# Exploring an antibody's interface with a Gnk2-homologous domain

Our target was the Gnk2-homologous domain of cysteine-rich repeat secretory protein 1 from Arabidopsis thaliana.

Target sequence: TYLLSYCYTSGNYTPNSSYKSNLDTLISVLDSQSSNKGFYSYASGSSPTTTVYGSYLCRGDISSSTCETCISRASKNVFIWCPVQKEAIIWYEECFLRYSSRKI

Starting antibody Fv, numbered sequentially along each chain: VH: QVQLQQSGPRLVRPSQTLSLTCAISGDSITNSRRLWNWIRQSPSRGLEWLGYTYVNQIVQNDYAVSVKSRITVNPDTSRNQFTLQLNSVTPEDTALYYCARQHVDEPFDYWGQGTLVTVSS VL: QSALTQPASVSGSPGQSITISCTGTSSDSEKIFDVSWYQQHPDKAPKVLLYYDSKRPSGVSSRFSGSKSGNTASLTISGLQAEDQADYHCSSYAKRSPVVFGGGTKLTVL

Co-folded model of the target and the binder:
């Protein structure tokens, strides 16, 4: 169940940028880990100006399959709610997912 | 009041393209909280989600795996409407087609009147 | 082949309560998440009854209630009335699709 998203106004990326490429990789990695772990964090990129940091956390009282489904939904919908922002967070009752241009 | 008004041909030959239009009144195709969907219904498969278009600074689409290779959903912001194009149709595409509005992460709250499309030779 | 399994039909008498189930398949990709319920009368588009498993939109009778346990969601209609005779559809988010539907249940009020 969706609760809230927050799209930070501190900066936007352009759709064809290295930042966006690193963000897509980050989200893919987070999504891939959700079948095995209730929490994961990752940093994508090798340059200080294009590196993207992110993490997710699932609620501790849900099944691994519910966590995986929640993160799959969050991974798609964060871009629906926050189409171009360098920093965002999305909350569901079951999980949350966040990414940022800064270490978190 | 939000209304979704559908139009398009009701008979399509196999291998041709099915094309339908959904005109929106009482809301905007560019509403950043709305996904604009196509759903079809047949006796053999029931309700089947086909895809959506979403306009928020950029256009984003998503499509059901079963039709992804053949479907396009396009917004038309100047006419406040959106279209379905389904290529290479077969008789299995015969169905009642609906357009539907969806708040992001919520169910379909407004539906068009439905268009029964028959695919036969 | 619906991604979600519903009984093909259910029946009840006026005043009774009935329950319609909606179950995800055993495949890893079809676990139910944020279940919605729709009522559809003949020749009409579906209307939302419940979403987020149990939340009722404004204007929907409190006779309609929902629950979810494991991979099965339930719609309960209490105080059954003649106008409740309709088709009922469940839907869920799934890993492979933002929306998957059940096959539908025809409710007959006897």
């Amino acid at each position: 169940t969706y609760l809230l998203s927050y799209c930070y106004t501190s900066g936007n990326y352009t759709p064809n940028s290295s930042y966006k490429s690193n963000l897509d990789t980050l989200i893919s990695v987070l999504d891939s880990q959700s079948s095995n772990k209730g929490f994961y964090s990752y940093a994508s990129g090798s340059s200080p100006t294009t590196t993207v940091y992110g993490s997710y956390l699932c609620r501790g009282d849900i099944s691994s399959s519910t966590c995986e489904t929640c993160i799959s939904r969050a991974s798609k919908n964060v871009f629906i709610w926050c189409p171009v922002q360098k920093e965002a967070i999305i909350w569901y009752e079951e999980c949350f997912l966040r990414y940022s241009s800064r270490k978190i | 009041q939000v209304q979704l008004q559908q139009s398009g041909p009701r008979l399509v030959r196999p291998s041709q393209t099915l094309s339908l239009t959904c005109a929106i009144s009482g809301d905007s195709i560019t509403n950043s909280r709305r996904l604009w969907n196509w759903i079809r219904q047949s006796p053999s498969r029931g309700l089947e989600w086909l895809g959506y278009t979403y306009v928020n600074q950029i256009v984003q689409n998503d499509y059901a795996v079963s039709v992804k290779s053949r479907i396009t959903v396009n917004p038309d912001t100047s006419r406040n409407q959106f279209t379905l194009q389904l290529n290479s149709v077969t008789p299995e595409d015969t169905a009642l087609y609906y357009c539907a509005r969806q708040h992001v992460d919520e169910p379909f709250d407004y539906w068009g009147q439905g268009t029964l499309v028959t695919v036969s030779s | 082949q619906s991604a979600l399994t519903q009984p093909a039909s259910v029946s009840g008498s006026p005043g009774q309560s009935i329950t319609i189930s909606c179950t995800g398949t055993s495949s890893d990709s079809e676990k139910i998440f944020d279940v919605s319920w729709y009522q559809q009368h003949p020749d009409k588009a579906p209307k939302v009854l419940l979403y987020y498993d149990s939340k009722r939109p404004s204007g929907v009778s409190s006779r309609f209630s929902g629950s979810k346990s494991g991979n099965t969601a339930s719609l309960t209609i209490s105080g059954l009335q003649a106008e409740d005779q309709a088709d009922y559809h469940c839907s869920s988010y799934a890993k492979r699709s933002p929306v998957v539907f059940g096959g539908g249940t025809k409710l007959t009020v006897l």

All structures and binding outcomes here were predicted by a model, and none was measured experimentally.

## Light-chain aromatics

Step 1 was light-chain Tyr93→Trp, in CDR-L3. The tyrosine lay against target Thr69 and Arg73, hydrogen-bonding to Ser72 and the Arg73 backbone. The variant's predicted binding paralleled that of the parent sequence, our running best, which stayed in place. Tryptophan touched target Ser72, Arg73 and Lys76 without those hydrogen bonds, and the pose shifted, perhaps balancing gains against losses.

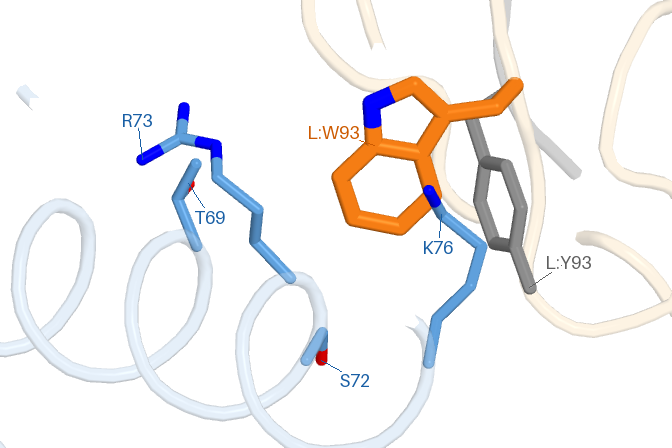
Light-chain Tyr93→Trp near target Thr69, Ser72, Arg73 and Lys76, with the old binder overlaid on the new pose (old side chain gray, new orange, target blue). Here and below, any dashes link polar atoms that lie close in one sampled model; the text follows the consensus of the predictions, so the two can differ.

Step 2 was light-chain Phe33→Ala, removing a CDR-L1 ring that covered target Thr66, Thr69, Cys70, Arg73 and Glu94. The computed verdict was roughly neutral, and phenylalanine stayed. Alanine only grazed target Thr69, but a new salt bridge from light-chain Arg96 to target Asp31 may have compensated.

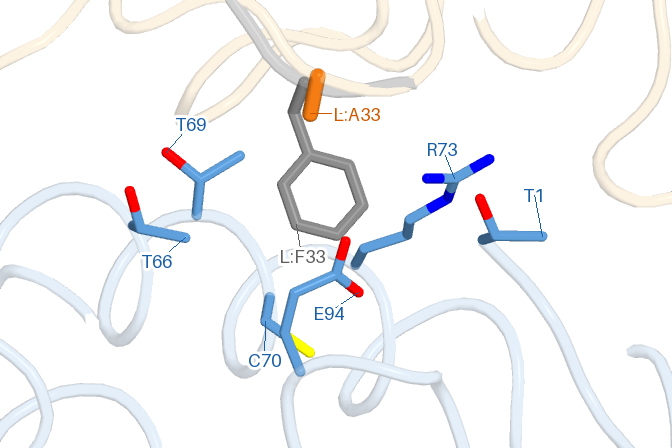
Light-chain Phe33→Ala near target Thr66, Thr69, Cys70, Arg73 and Glu94.

## The CDR3 loops and their neighbors

Step 3 took us to CDR-H3 with heavy-chain Val104→Ile, where valine rested on target Ile80 and Trp81. Applied to this binder, the mutation was predicted to be detrimental, and it was dropped. Isoleucine kept only target Trp81, and as the pose shifted, heavy-chain Arg33, Leu35 and Tyr52 lost their packing on this patch. The extra carbon may have fitted poorly in this particular background.

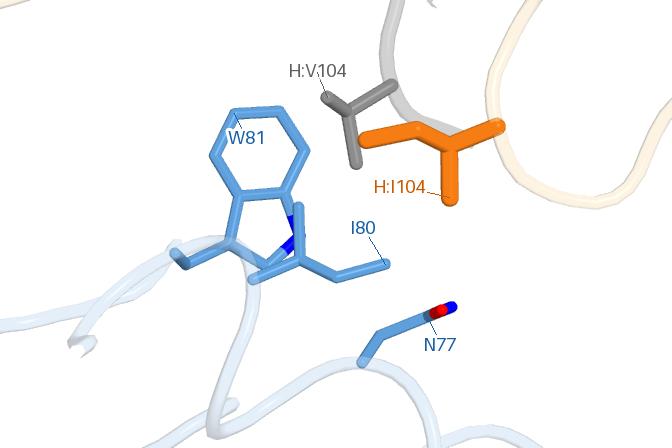
Heavy-chain Val104→Ile near target Asn77, Ile80 and Trp81.

Step 4 was light-chain Lys95→Arg, replacing a CDR-L3 lysine salt-bridged to target Glu68. When assessed computationally, the binder underperformed the parent sequence, so lysine stayed. Arginine kept the bridge and also reached target Asp31, Ser32 and Ser34. But the pose moved, and heavy-chain Tyr54 lost its hydrogen bond to target Ile80, suggesting that here the new contacts came at a price.

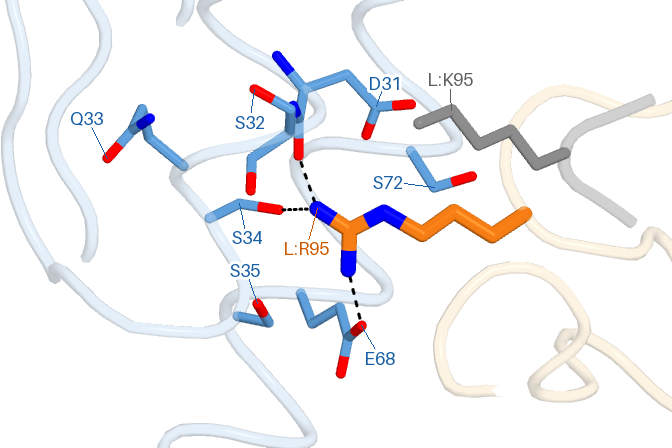
Light-chain Lys95→Arg near target Asp31, Ser32, Ser34 and Glu68, with the old binder overlaid on the new pose.

Step 5 combined heavy-chain Leu35→Gly with light-chain Asp34→Leu/Tyr52→Gly/Tyr93→Trp. The leucine had touched target Ile80, and the aspartate had bonded to target Thr1 and Arg73. Light-chain Tyr52 had met target Thr1, while light-chain Tyr93 lay along the helix around target Ser72. Thus altered, the binder's predicted grip loosened slightly, and the set was discarded. Neither glycine held a lasting contact, the new leucine touched target Arg73 without pairing its charge, and tryptophan met target Lys76. No single mutation could be blamed.

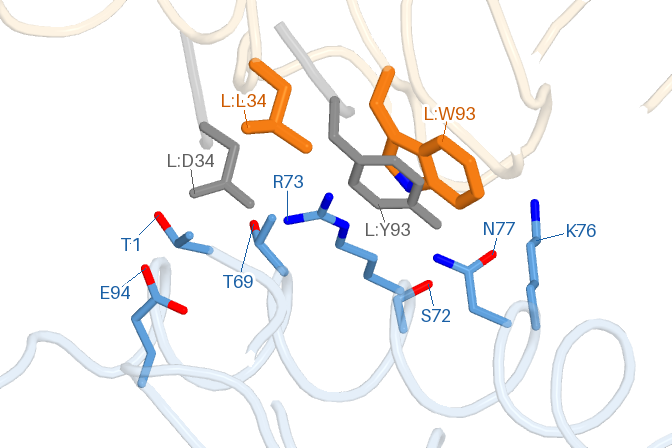
Light-chain Asp34→Leu/Tyr93→Trp near target Thr1, Ser72, Arg73 and Lys76.

## Around target Arg73 and Trp81

Step 6 was heavy-chain Asp105→Glu, in CDR-H3. The aspartate touched target Tyr2, salt-bridged Arg73 and hydrogen-bonded to Asn77 and Tyr92. Per the model, binding moved upward, and this became the parent sequence. Glutamate kept those partners, added packing against target Asn77 and Trp81, and hydrogen-bonded to that tryptophan. Its extra methylene probably let the same charge reach farther into the site.

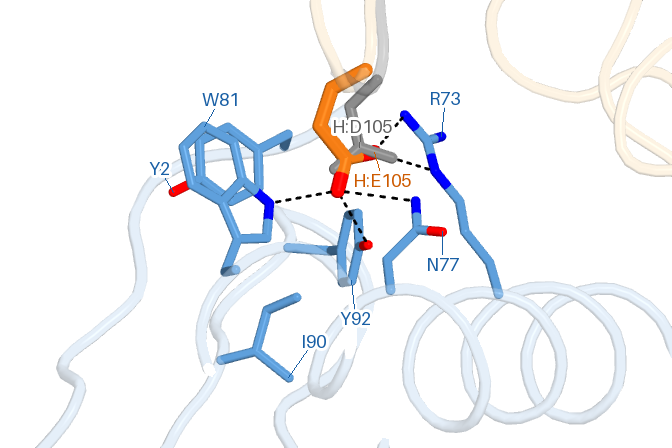
Heavy-chain Asp105→Glu near target Tyr2, Arg73, Asn77, Trp81 and Tyr92.

Step 7 was heavy-chain Asn56→Met/Ile58→Thr/Gln60→Ile/Glu105→Tyr. Besides that glutamate, it replaced CDR-H2 residues that touched target Pro83 or, for the glutamine, bonded to the target's Phe79 backbone. The variant's predicted binding fell far below the parent sequence's, and it was dropped. The model could not place the antibody reliably, leaving no contacts to interpret. Losing the glutamate's network was a plausible cause, though the other mutations may have contributed.

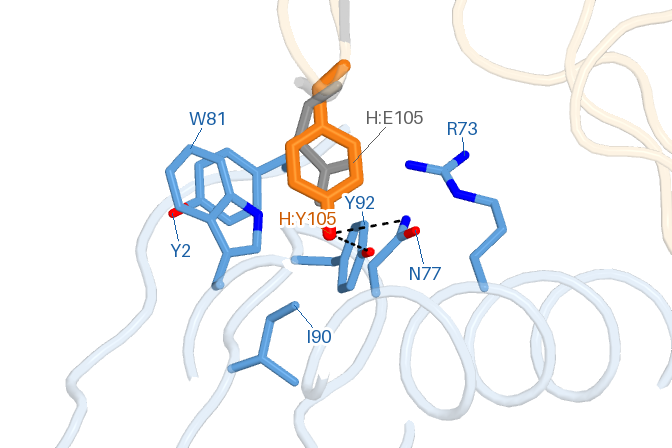
Heavy-chain Glu105→Tyr with target Tyr2, Arg73, Asn77, Trp81 and Tyr92.

Step 8 revisited light-chain Tyr93→Trp, where tyrosine now touched only target Arg73. The predicted verdict was about neutral, and tyrosine stayed. Tryptophan reached target Lys76 as well as Arg73, so apparently either ring could serve against this helix.

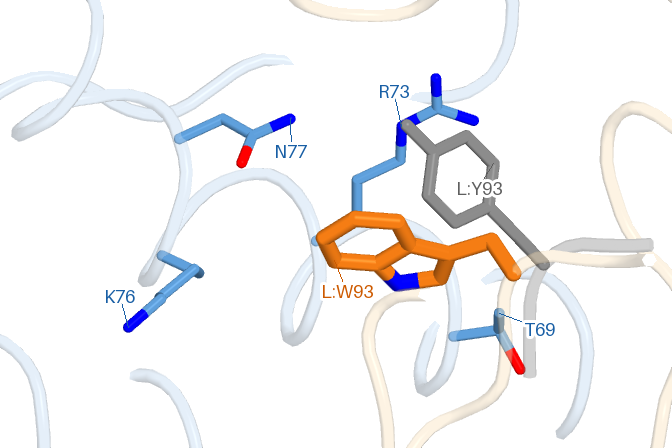
Light-chain Tyr93→Trp near target Thr69, Arg73, Lys76 and Asn77.

## Toward both ends of the target helix

Step 9 joined heavy-chain Tyr52→Met to light-chain Lys31→His/Asp34→Ser/Lys95→Asn. In that order, the old residues had rested on target Ile80, brushed Ser65, bonded to Thr1 and Arg73, and paired with Glu68. In this binder, the combination was predicted to be strongly detrimental, and it was discarded. Histidine and asparagine hydrogen-bonded to target Ser65 and Thr69, respectively, but methionine and serine scarcely reached the target. The lost salt bridges to target Arg73 and Glu68, along with thinner packing on Ile80 and Trp81, probably outweighed the gains.

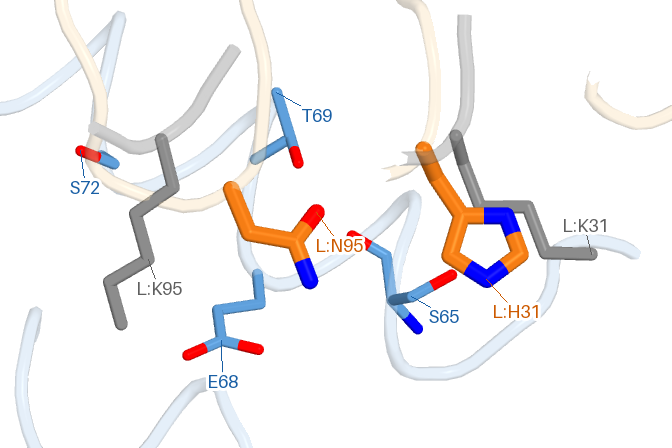
Light-chain Lys31→His/Lys95→Asn near target Ser65, Glu68, Thr69 and Ser72.

Step 10 combined heavy-chain Arg33→Asn/Gln60→Leu with light-chain Ala94→Thr/Val99→Glu. The arginine had leaned on target Trp81, the glutamine had bonded to the Phe79 backbone, the alanine had grazed Thr69, and the valine had no regular partner. On assessment, the modelled binder performed like the parent sequence, which was retained. Asparagine let go of target Trp81, while leucine traded the hydrogen bond for packing on target Phe79 and Ile80, possibly evening things out. The light-chain replacements remained peripheral.

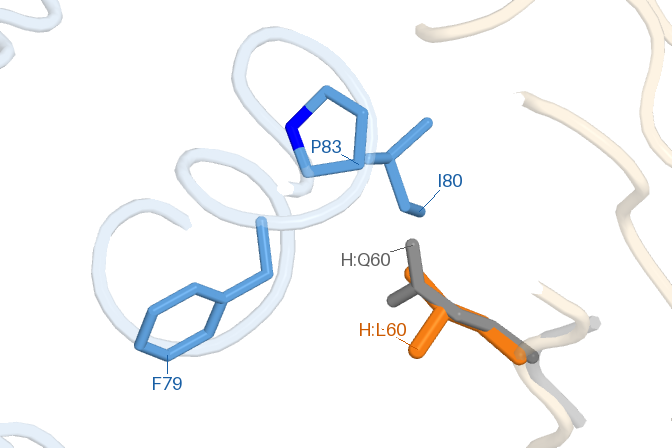
Heavy-chain Gln60→Leu near target Phe79, Ile80 and Pro83.

Step 11 was heavy-chain Tyr54→Thr, in CDR-H2. The tyrosine lay against target Ile80 and hydrogen-bonded to its backbone. With this alteration the predicted grip tightened, giving us a new parent sequence. Threonine itself made no persistent contact. Heavy-chain Asn56 gained a hydrogen bond to target Ile80's backbone, while heavy-chain Tyr52 lost its packing there. A smaller residue may have let the loop settle, but the contacts alone did not explain the gain.

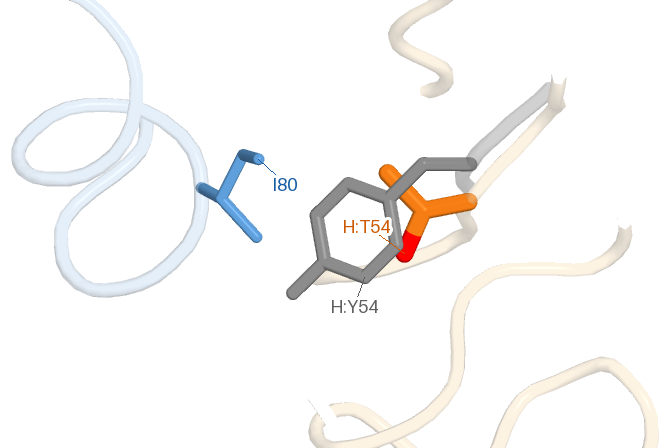
Heavy-chain Tyr54→Thr near target Ile80.

Step 12 combined heavy-chain Val104→Ile with light-chain Phe33→Tyr/Lys95→Arg/Val99→Ala. The heavy-chain valine sat on target Ile80 and Trp81, the phenylalanine covered the patch around Thr69 and Glu94, and the lysine bonded to Glu68 and Ser72. Light-chain Val99 had no lasting contact. According to the model, binding moved slightly upward, and the whole set entered the parent sequence.

Tyrosine's hydroxyl added a hydrogen bond to target Glu94, isoleucine kept valine's partners, arginine kept the bridge to target Glu68, and alanine stayed clear. Heavy-chain Tyr52 and Thr54 also gained packing on target Ile80. Remember that the isoleucine and arginine had each lowered predicted binding alone, in the starting antibody. Their effects may have depended on context, or the other mutations may have offset them.

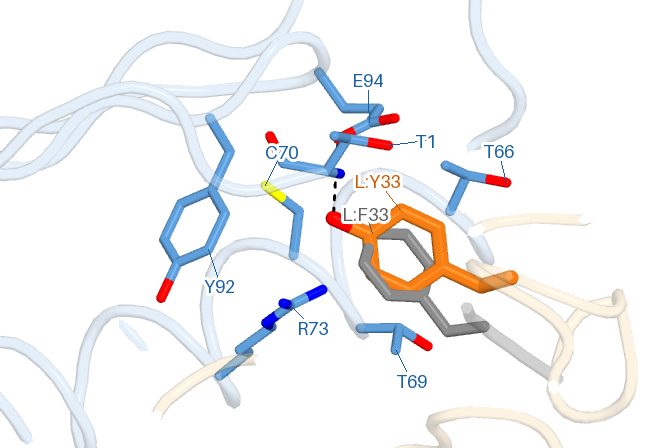
Light-chain Phe33→Tyr near target Thr66, Thr69, Cys70, Arg73 and Glu94.

## Beside target Asp31 and Ile80

Step 13 was light-chain Arg96→Gln, in CDR-L3. The arginine salt-bridged target Asp31, and its backbone bonded to target Ser72. The variant's predicted binding roughly matched the parent sequence's, so arginine stayed. Glutamine made no lasting contact, but light-chain Arg95 gained hydrogen bonds to target Ser34 and the Asp31 backbone, perhaps covering the loss.

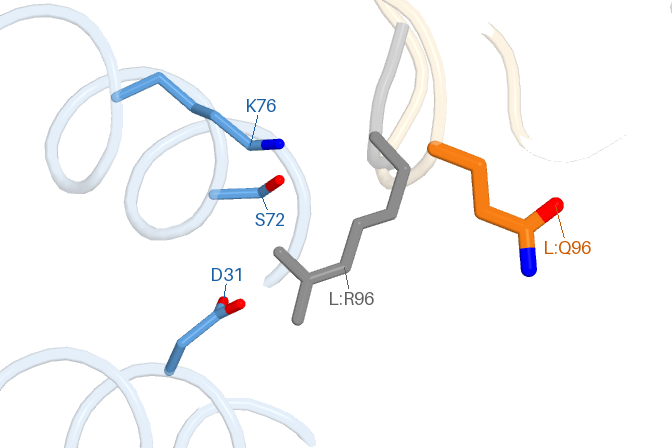
Light-chain Arg96→Gln near target Asp31, Ser72 and Lys76.

Step 14 was heavy-chain Tyr52→Ile, replacing a CDR-H2 ring that rested on target Ile80. The computed verdict was essentially neutral, and the parent sequence stood. Isoleucine lost that contact, suggesting that the ring was dispensable in this background.

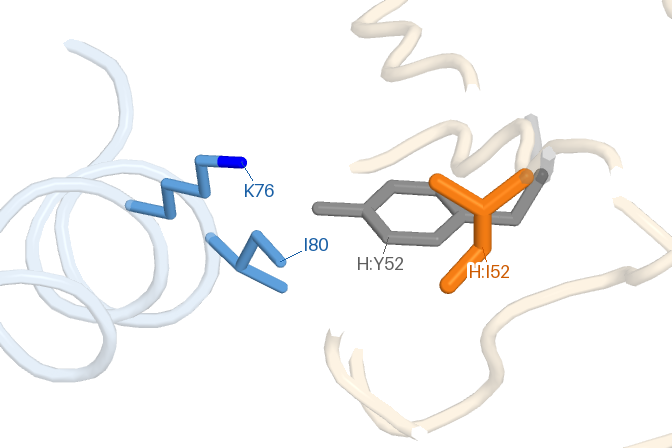
Heavy-chain Tyr52→Ile near target Lys76 and Ile80.

## The whole interface

The best design carried heavy-chain Tyr54→Thr/Val104→Ile/Asp105→Glu and light-chain Phe33→Tyr/Lys95→Arg/Val99→Ala. Its predicted binding was far better than the starting antibody's, and its interface was confidently modelled.

Final sequence: VH: QVQLQQSGPRLVRPSQTLSLTCAISGDSITNSRRLWNWIRQSPSRGLEWLGYTTVNQIVQNDYAVSVKSRITVNPDTSRNQFTLQLNSVTPEDTALYYCARQHIEEPFDYWGQGTLVTVSS VL: QSALTQPASVSGSPGQSITISCTGTSSDSEKIYDVSWYQQHPDKAPKVLLYYDSKRPSGVSSRFSGSKSGNTASLTISGLQAEDQADYHCSSYARRSPAVFGGGTKLTVL

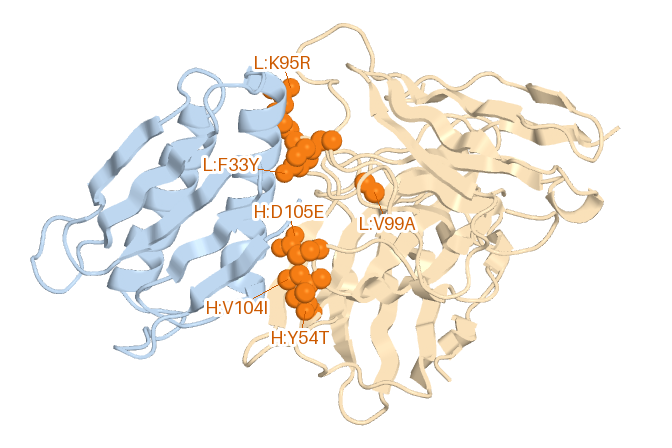
The final complex, with the target pale blue, the binder pale orange and side chains that differ from the start as orange spheres.

So what did this target want? Most clearly, the predictions favored glutamate at heavy-chain 105, pairing with target Arg73 while reaching Asn77, Trp81 and Tyr92, and compact threonine over tyrosine at heavy-chain 54. The favored design also covered target Ile80 and Trp81 with nonpolar side chains at heavy-chain 35 and 104. It held an acid at light-chain 34 for target Arg73 and a base at light-chain 95 for target Glu68, although those charges were only ever removed alongside other mutations.

The predictions allowed either tested ring at light-chain 93 and tolerated substitutions at light-chain 33 and 96 and heavy-chain 52. They argued against combinations that stripped the salt bridges to target Arg73 and Glu68, and for caution with larger side chains that pulled the heavy chain out of its seat around target Ile80.